The target is a DUF1801 domain-containing protein from the Bacteroidota/Chlorobiota group.

Target sequence: MEALKNFEKLRKVLSSFDNGLEIKKDAPDYYYLNTNKKVKDKTMFFGAVQIRKSYVAYHLYPVYTHPELLDGISEDLKKRMQGKSCFNFKKDITEDQLNGINALTKASYEKYLENGYIEEK

Starting minibinder sequence: GLEEEIREILKDKDEKIVEEVVKAAKELKSSFDMVEFNVDGEKVSVAPGELAELAEFVKEALQ

All structures, and all gains, losses and ties in binding, are computed estimates rather than measurements.

## Mutant 1: K11S and E50D

As for K11S with E50D, the binder ends up with weaker predicted binding than the starting design, which remains the reference (the best design so far). Binder loop residue 11 has no lasting target contact either way. In another loop, E50 hydrogen-bonds to the backbone of target K84 and S85 and to the S85 side chain. The shorter aspartate keeps these bonds and rests on target G83 and K84 instead of C86. Binder G49 gains a backbone hydrogen bond to target Y64, while binder M34 leaves target Y30. These mixed shifts do not clearly explain the loss.

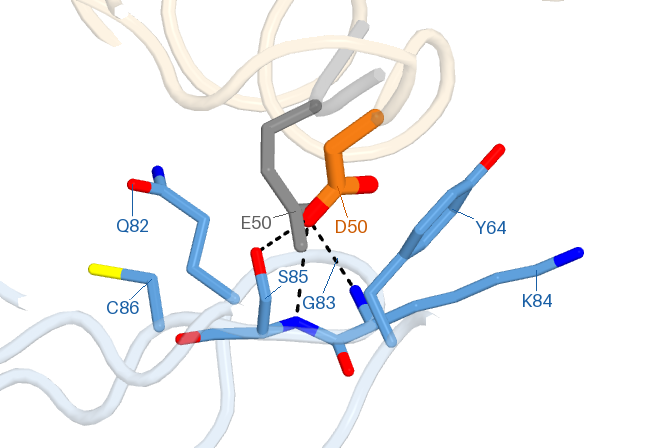
E50D beside target Y64 and Q82 to C86, with the old side chain in gray, the new one in orange and target residues in blue. These views use one predicted model apiece and draw its polar contacts as dashes; some don't hold up in repeat predictions, and the text doesn't count them.

## Mutant 2: K11S and E53A

Applied to this binder, K11S with E53A is predicted to be roughly neutral, and the reference stands. E53, in the binder's third helix, lies against target R52 and forms a salt bridge with it. Alanine gives up both and only grazes target G83. The binder shifts, bringing its A47 onto target F45 and taking its V44 off R52, which may balance the loss. Position 11 stays out of contact.

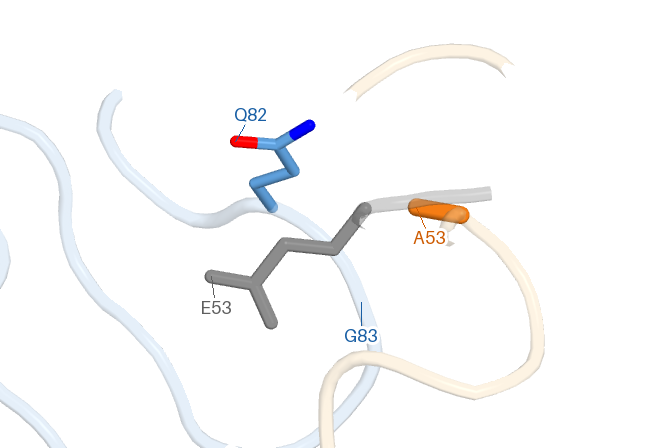
E53A near target Q82 and G83, with the old binder laid onto the new pose.

## Mutant 3: M34G and E50F

Following M34G and E50F, predicted binding is sharply reduced, and the binder cannot be placed reliably. Binder loop residue M34 normally nestles against the target aromatics Y30, Y32 and F45, and glycine has no side chain to do so. Phenylalanine cannot supply the hydrogen bonds of binder E50. Either loss could account for the result.

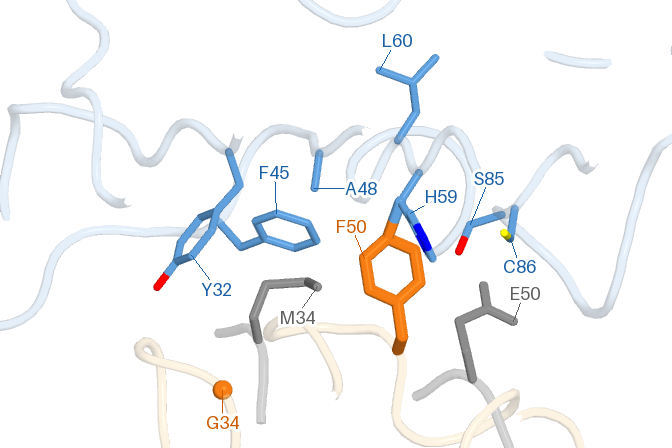
M34G and E50F with target Y32, F45, H59, S85 and C86.

## Mutant 4: E56S and E60D

With E56S and E60D, the binder ends up binding worse in the prediction, and its position becomes uncertain. Both residues sit in the binder's third helix, where E56 only brushes target Q82 and E60 has no stable contact. The contacts explain little. Serine and aspartate favor helices less than glutamate, so the cost may lie in the binder's fold.

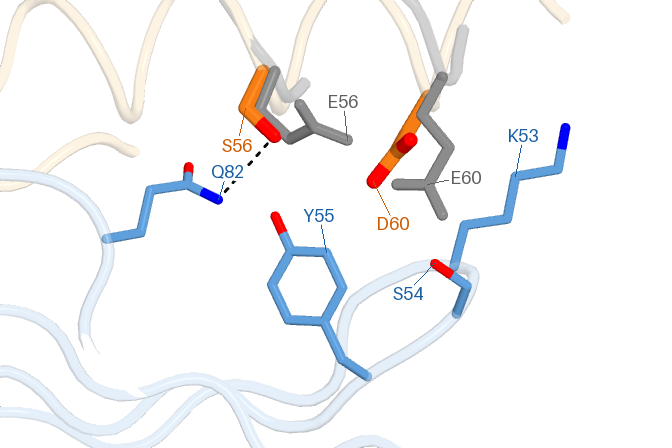
E56S and E60D near target K53, S54, Y55 and Q82.

## Mutant 5: A52L and E53L

The pair A52L and E53L is predicted to be highly detrimental, leaving no dependable model of the complex. In the binder's third helix, A52 makes no lasting contact, while E53 pairs with target R52. Losing that salt bridge was tolerated in mutant 2, so the added bulk of the neighboring leucines is the likelier problem.

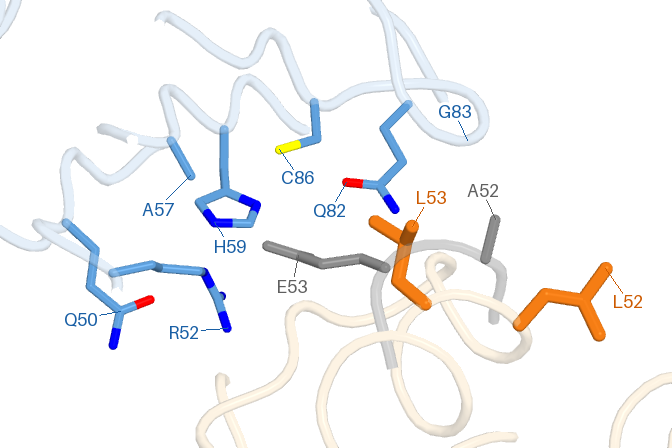
A52L and E53L with target Q50, R52, H59, Q82, G83 and C86.

## Mutant 6: V46M and E60N

Following V46M and E60N, computed binding is reduced. V46, in the binder's second strand, has no regular target contact, and methionine reaches R52 only lightly. Binder position 60 stays free. Binder V44 and E53 both stop resting on target R52, with E53 settling against Q82. The longer methionine may disturb the fit around that arginine.

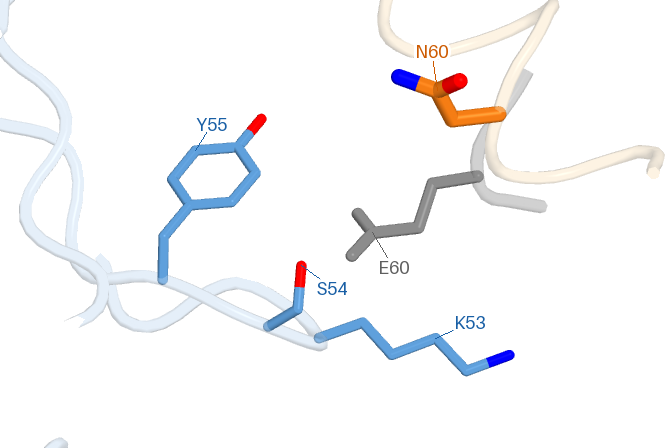
E60N near target K53, S54 and Y55.

## Mutant 7: D33N and P48L

As for D33N with P48L, modelled binding ends up much worse, with no trustworthy placement. Binder D33 hydrogen-bonds to target N34, and asparagine could in principle do the same without the charge. Binder P48 lies against target F45 and Y61. Leucine keeps its hydrophobic character but lacks the ring that restrains the loop, a plausible cause that is not tested alone.

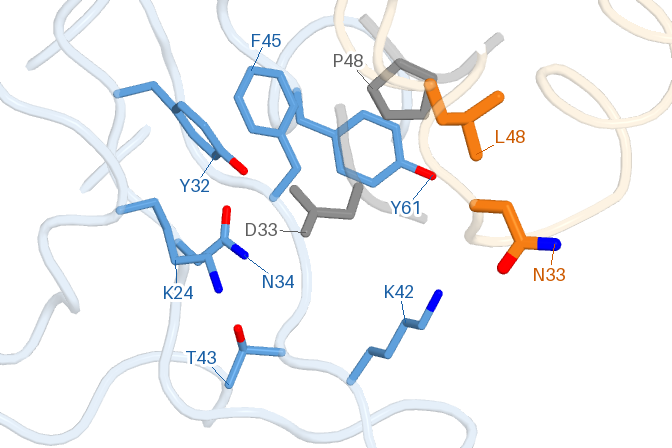
D33N and P48L laid onto the earlier pose, with target K24, Y32, N34, F45 and Y61.

## Mutant 8: E50D and L51A

Applied to this binder, E50D with L51A is predicted to be beneficial, and the mutant becomes the reference. Binder D50 keeps the hydrogen bonds to target K84 and S85 and fits against Y64, G83 and K84. Binder G49 and S45 gain hydrogen bonds to target Y64 and Y30 respectively, and binder E53 now leans on H59.

Position 51, early in the binder's third helix, has no lasting target contact as leucine or alanine. Since E50D was part of a loss in mutant 1, it cannot take the credit alone. The smaller A51 may let the adjoining loop settle.

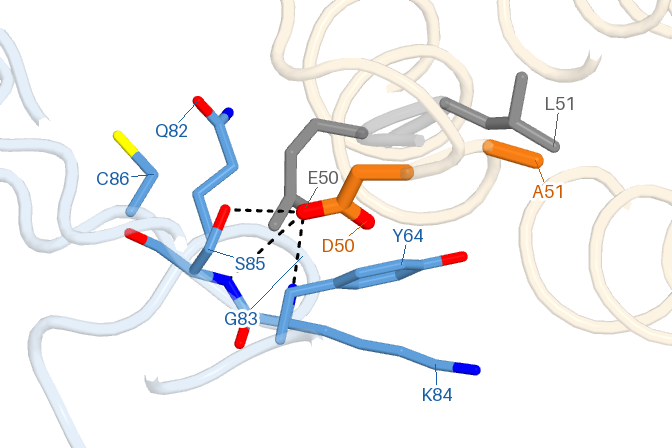
E50D and L51A beside target Y64 and Q82 to C86.

## Mutant 9: K11S and E53A

Following K11S and E53A on the new reference, predicted binding falls steeply and no clear pose emerges. Binder K11 still has no steady contact, but E53 now hydrogen-bonds to target H59 as well as pairing with R52. Alanine can do neither. The same changes were neutral in mutant 2, which suggests that this reference depends more on position 53.

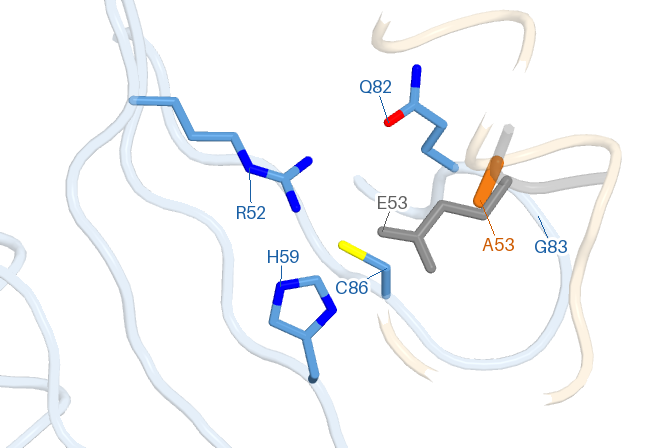
E53A with target R52, H59, Q82, G83 and C86.

## Mutant 10: V22I and E53A

With V22I and E53A, the binder is expected to bind far worse, and its placement is again unreliable. V22 lies in the binder's second helix and makes no stable target contact. Mutants 9 and 10 share only E53A, so losing the links to target R52 and H59 is the probable common cause.

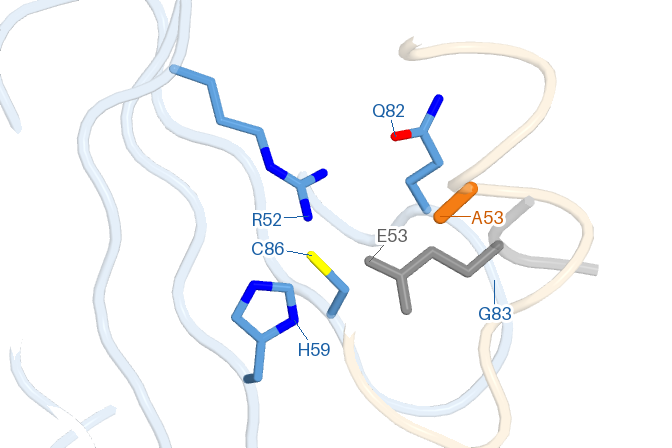
E53A shown against target R52, H59, Q82, G83 and C86.

## Mutant 11: E5A and D50Q

Together, E5A and D50Q are predicted to be detrimental. Alanine removes the salt bridge from E5, in the binder's first helix, to target K84. Glutamine at binder position 50 loses the hydrogen bonds to K84 and S85 and only skims R52, H59, Q82 and C86. The bond from binder G49 to target Y64 also goes, as does the salt bridge from binder E53 to R52. A neutral amide seems a poor substitute for a carboxylate here, though E5A may share the blame.

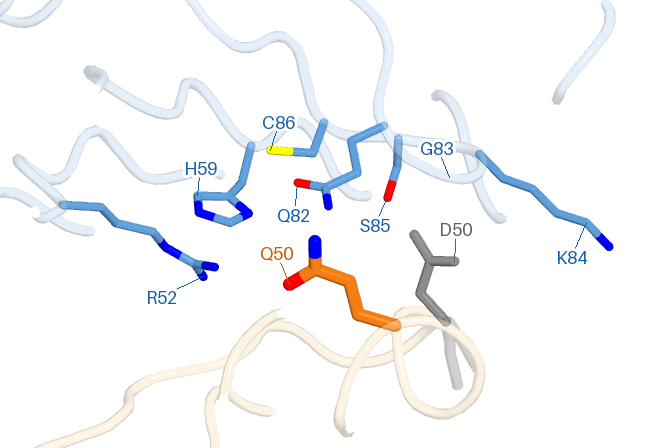
D50Q with target R52, H59 and Q82 to C86.

## Mutant 12: V44D and E53H

Following V44D and E53H, predicted binding is greatly enhanced, and this mutant becomes the reference. V44, in the binder's second strand, rested on target R52, whereas aspartate makes only glancing contact with R52, Y55 and Q82. Binder H53 leaves R52 and H59, hydrogen-bonds to target Q82 and lays its ring against Q82, G83 and C86.

Target R52 finds other partners: a salt bridge from binder E36 and a side-chain hydrogen bond from binder S45, replacing a backbone one. Binder S45 and D33 lose their bonds to target Y30 and N34 respectively. Unlike alanine, histidine offers new contacts in exchange for the old, and D44 may suit the positive surroundings, but their contributions cannot be separated.

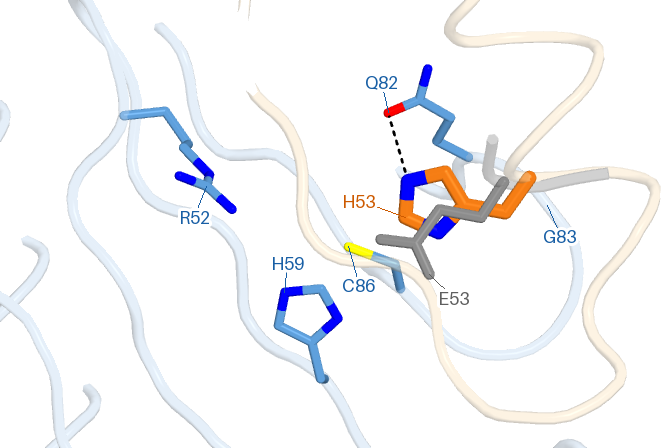
E53H with target R52, H59, Q82, G83 and C86.

## Mutant 13: D50N and F57I

As for D50N with F57I, the binder ends up with much weaker predicted binding. Of the contacts made by binder D50, asparagine keeps only the hydrogen bond to the target K84 backbone. In the binder's third helix, I57 sits more firmly on target Q82 than phenylalanine did. The pose shifts, and binder E5, D33 and E36 lose their salt bridges to target K84, K24 and R52 respectively. As in mutant 11, the charge at position 50 appears to matter, although F57I may also alter the fold.

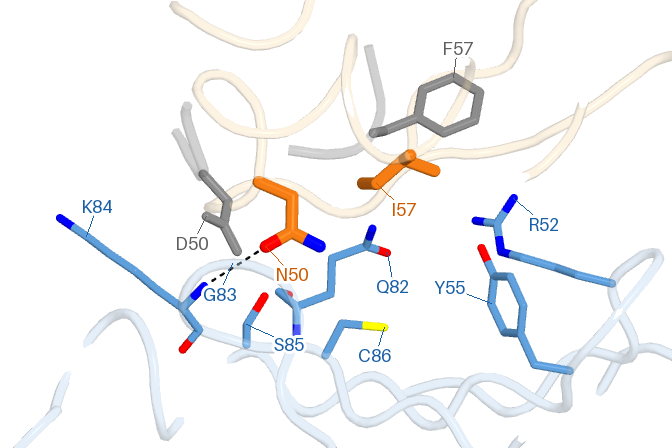
D50N and F57I with target R52, Y55 and Q82 to C86.

## Mutant 14: E5D and P48A

Applied to this binder, E5D with P48A is predicted to be very damaging, and the binding position is left in doubt. Aspartate keeps the charge of binder E5 but may fall short of target K84. Binder P48 rests on target Y61 and hydrogen-bonds to it through the backbone. Both larger and smaller replacements have now accompanied large losses, hinting that proline's shape matters.

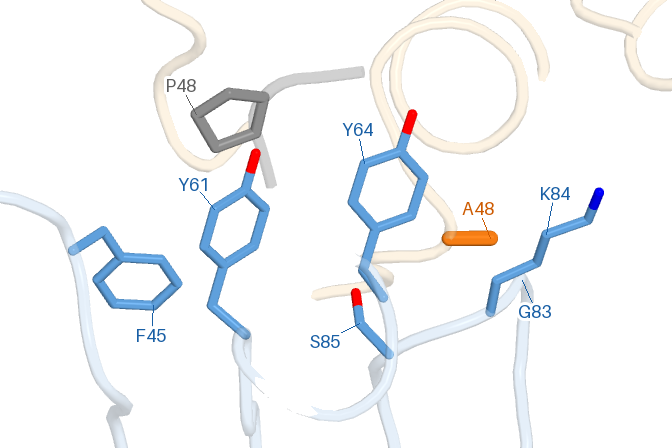
P48A laid onto the earlier pose, with target F45, Y61, Y64 and G83 to S85.

## Mutant 15: M34R and A52L

Following M34R and A52L, computed binding drops heavily, without a credible pose. Binder M34 fits among target Y30, Y32, F45 and H59, where arginine would bring charge into a largely aromatic site. Binder A52 now touches target K84 and may have no room for leucine, which also featured in the loss of mutant 5.

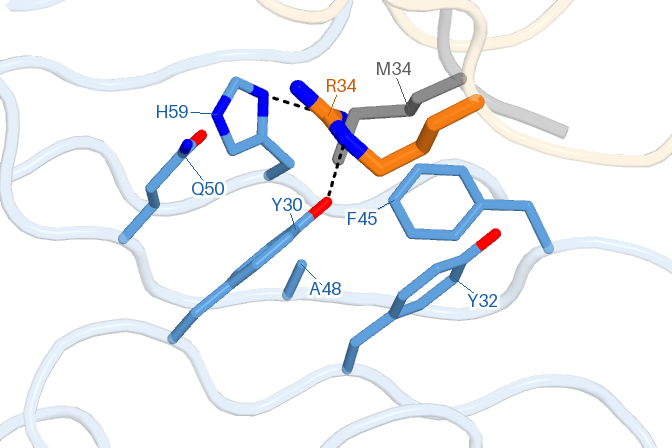
M34R with target Y30, Y32, F45, A48, Q50 and H59.

## Mutant 16: D33E and M34A

With D33E and M34A, the binder ends up far worse in predicted binding and cannot be positioned with confidence. Binder D33 forms a salt bridge with target K24 and a hydrogen bond with Y32, which a longer acid could misalign. Alanine at binder position 34 would leave the aromatic site mostly empty, consistent with the loss seen with glycine.

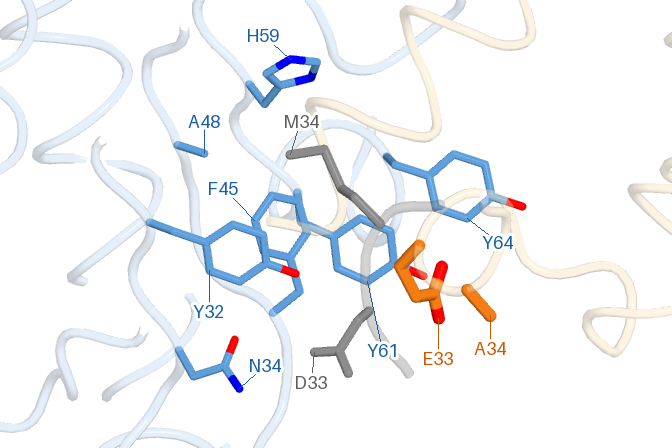
D33E and M34A laid onto the earlier pose, with target Y32, N34, F45 and H59.

## Mutant 17: S45A and E60Y

The combination of S45A and E60Y is predicted to weaken binding. S45, in the binder's second strand, hydrogen-bonds to target Q50 and R52. Alanine lacks the hydroxyl and sits only loosely near Y30, Q50, R52 and H59. Binder position 60 makes no lasting contact as either residue, so the missing hydroxyl is the more direct explanation.

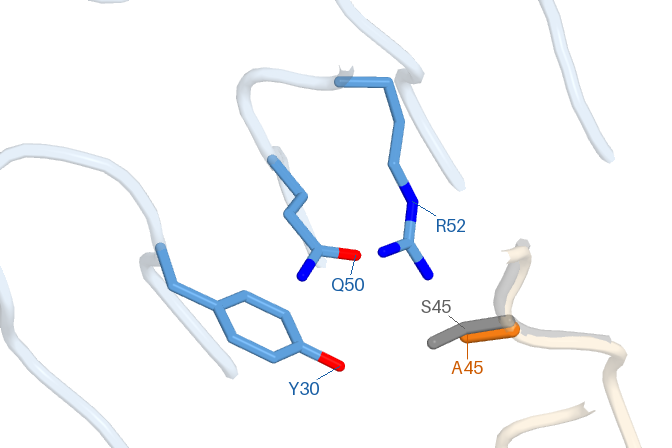
S45A with target Y30, Q50 and R52.

## The resulting design

The best design is mutant 12, which carries V44D, E50D, L51A and E53H. It is predicted to bind far better than the start, and its interface is modelled with confidence.

Final sequence: GLEEEIREILKDKDEKIVEEVVKAAKELKSSFDMVEFNVDGEKDSVAPGDAAHLAEFVKEALQ

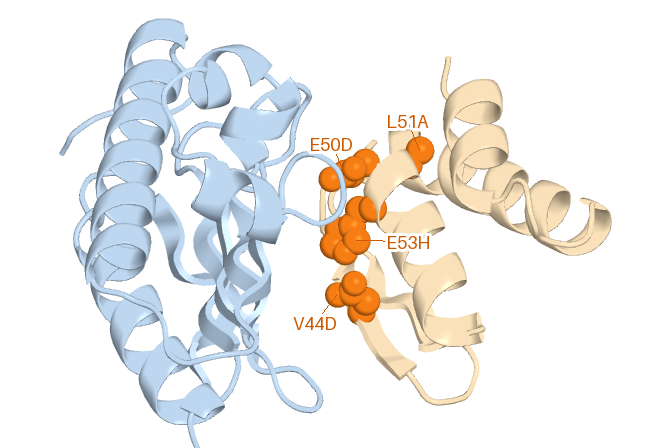
The final complex, with the target in pale blue, the binder in pale orange and the changed side chains as orange spheres.

## What this target wants

Every change was tested with a partner, so these preferences are inferred. For the target's aromatic surface, the predictions favor a sizeable hydrophobic side chain at binder position 34, with methionine against Y30, Y32, F45 and H59, and proline at binder position 48 against Y61. At target G83 to S85, they favor an acid at binder position 50, best as aspartate beside A51. Histidine at binder position 53, introduced with D44, suits target Q82, G83 and C86.

Around these sites, the favored design has a hydroxyl at binder position 45 for target Q50 and R52, and a small residue at position 52 against target K84. Binder acids E5, D33, E36 and E42 meet target K84, K24, R52 and K53 respectively.

The predictions argue against shrinking or charging binder M34, replacing P48, neutralizing position 50, putting leucine at 52, or cutting 53 to alanine once D50 and A51 are in place. Positions with little target contact also call for care, since changes there accompany both predicted gains and losses.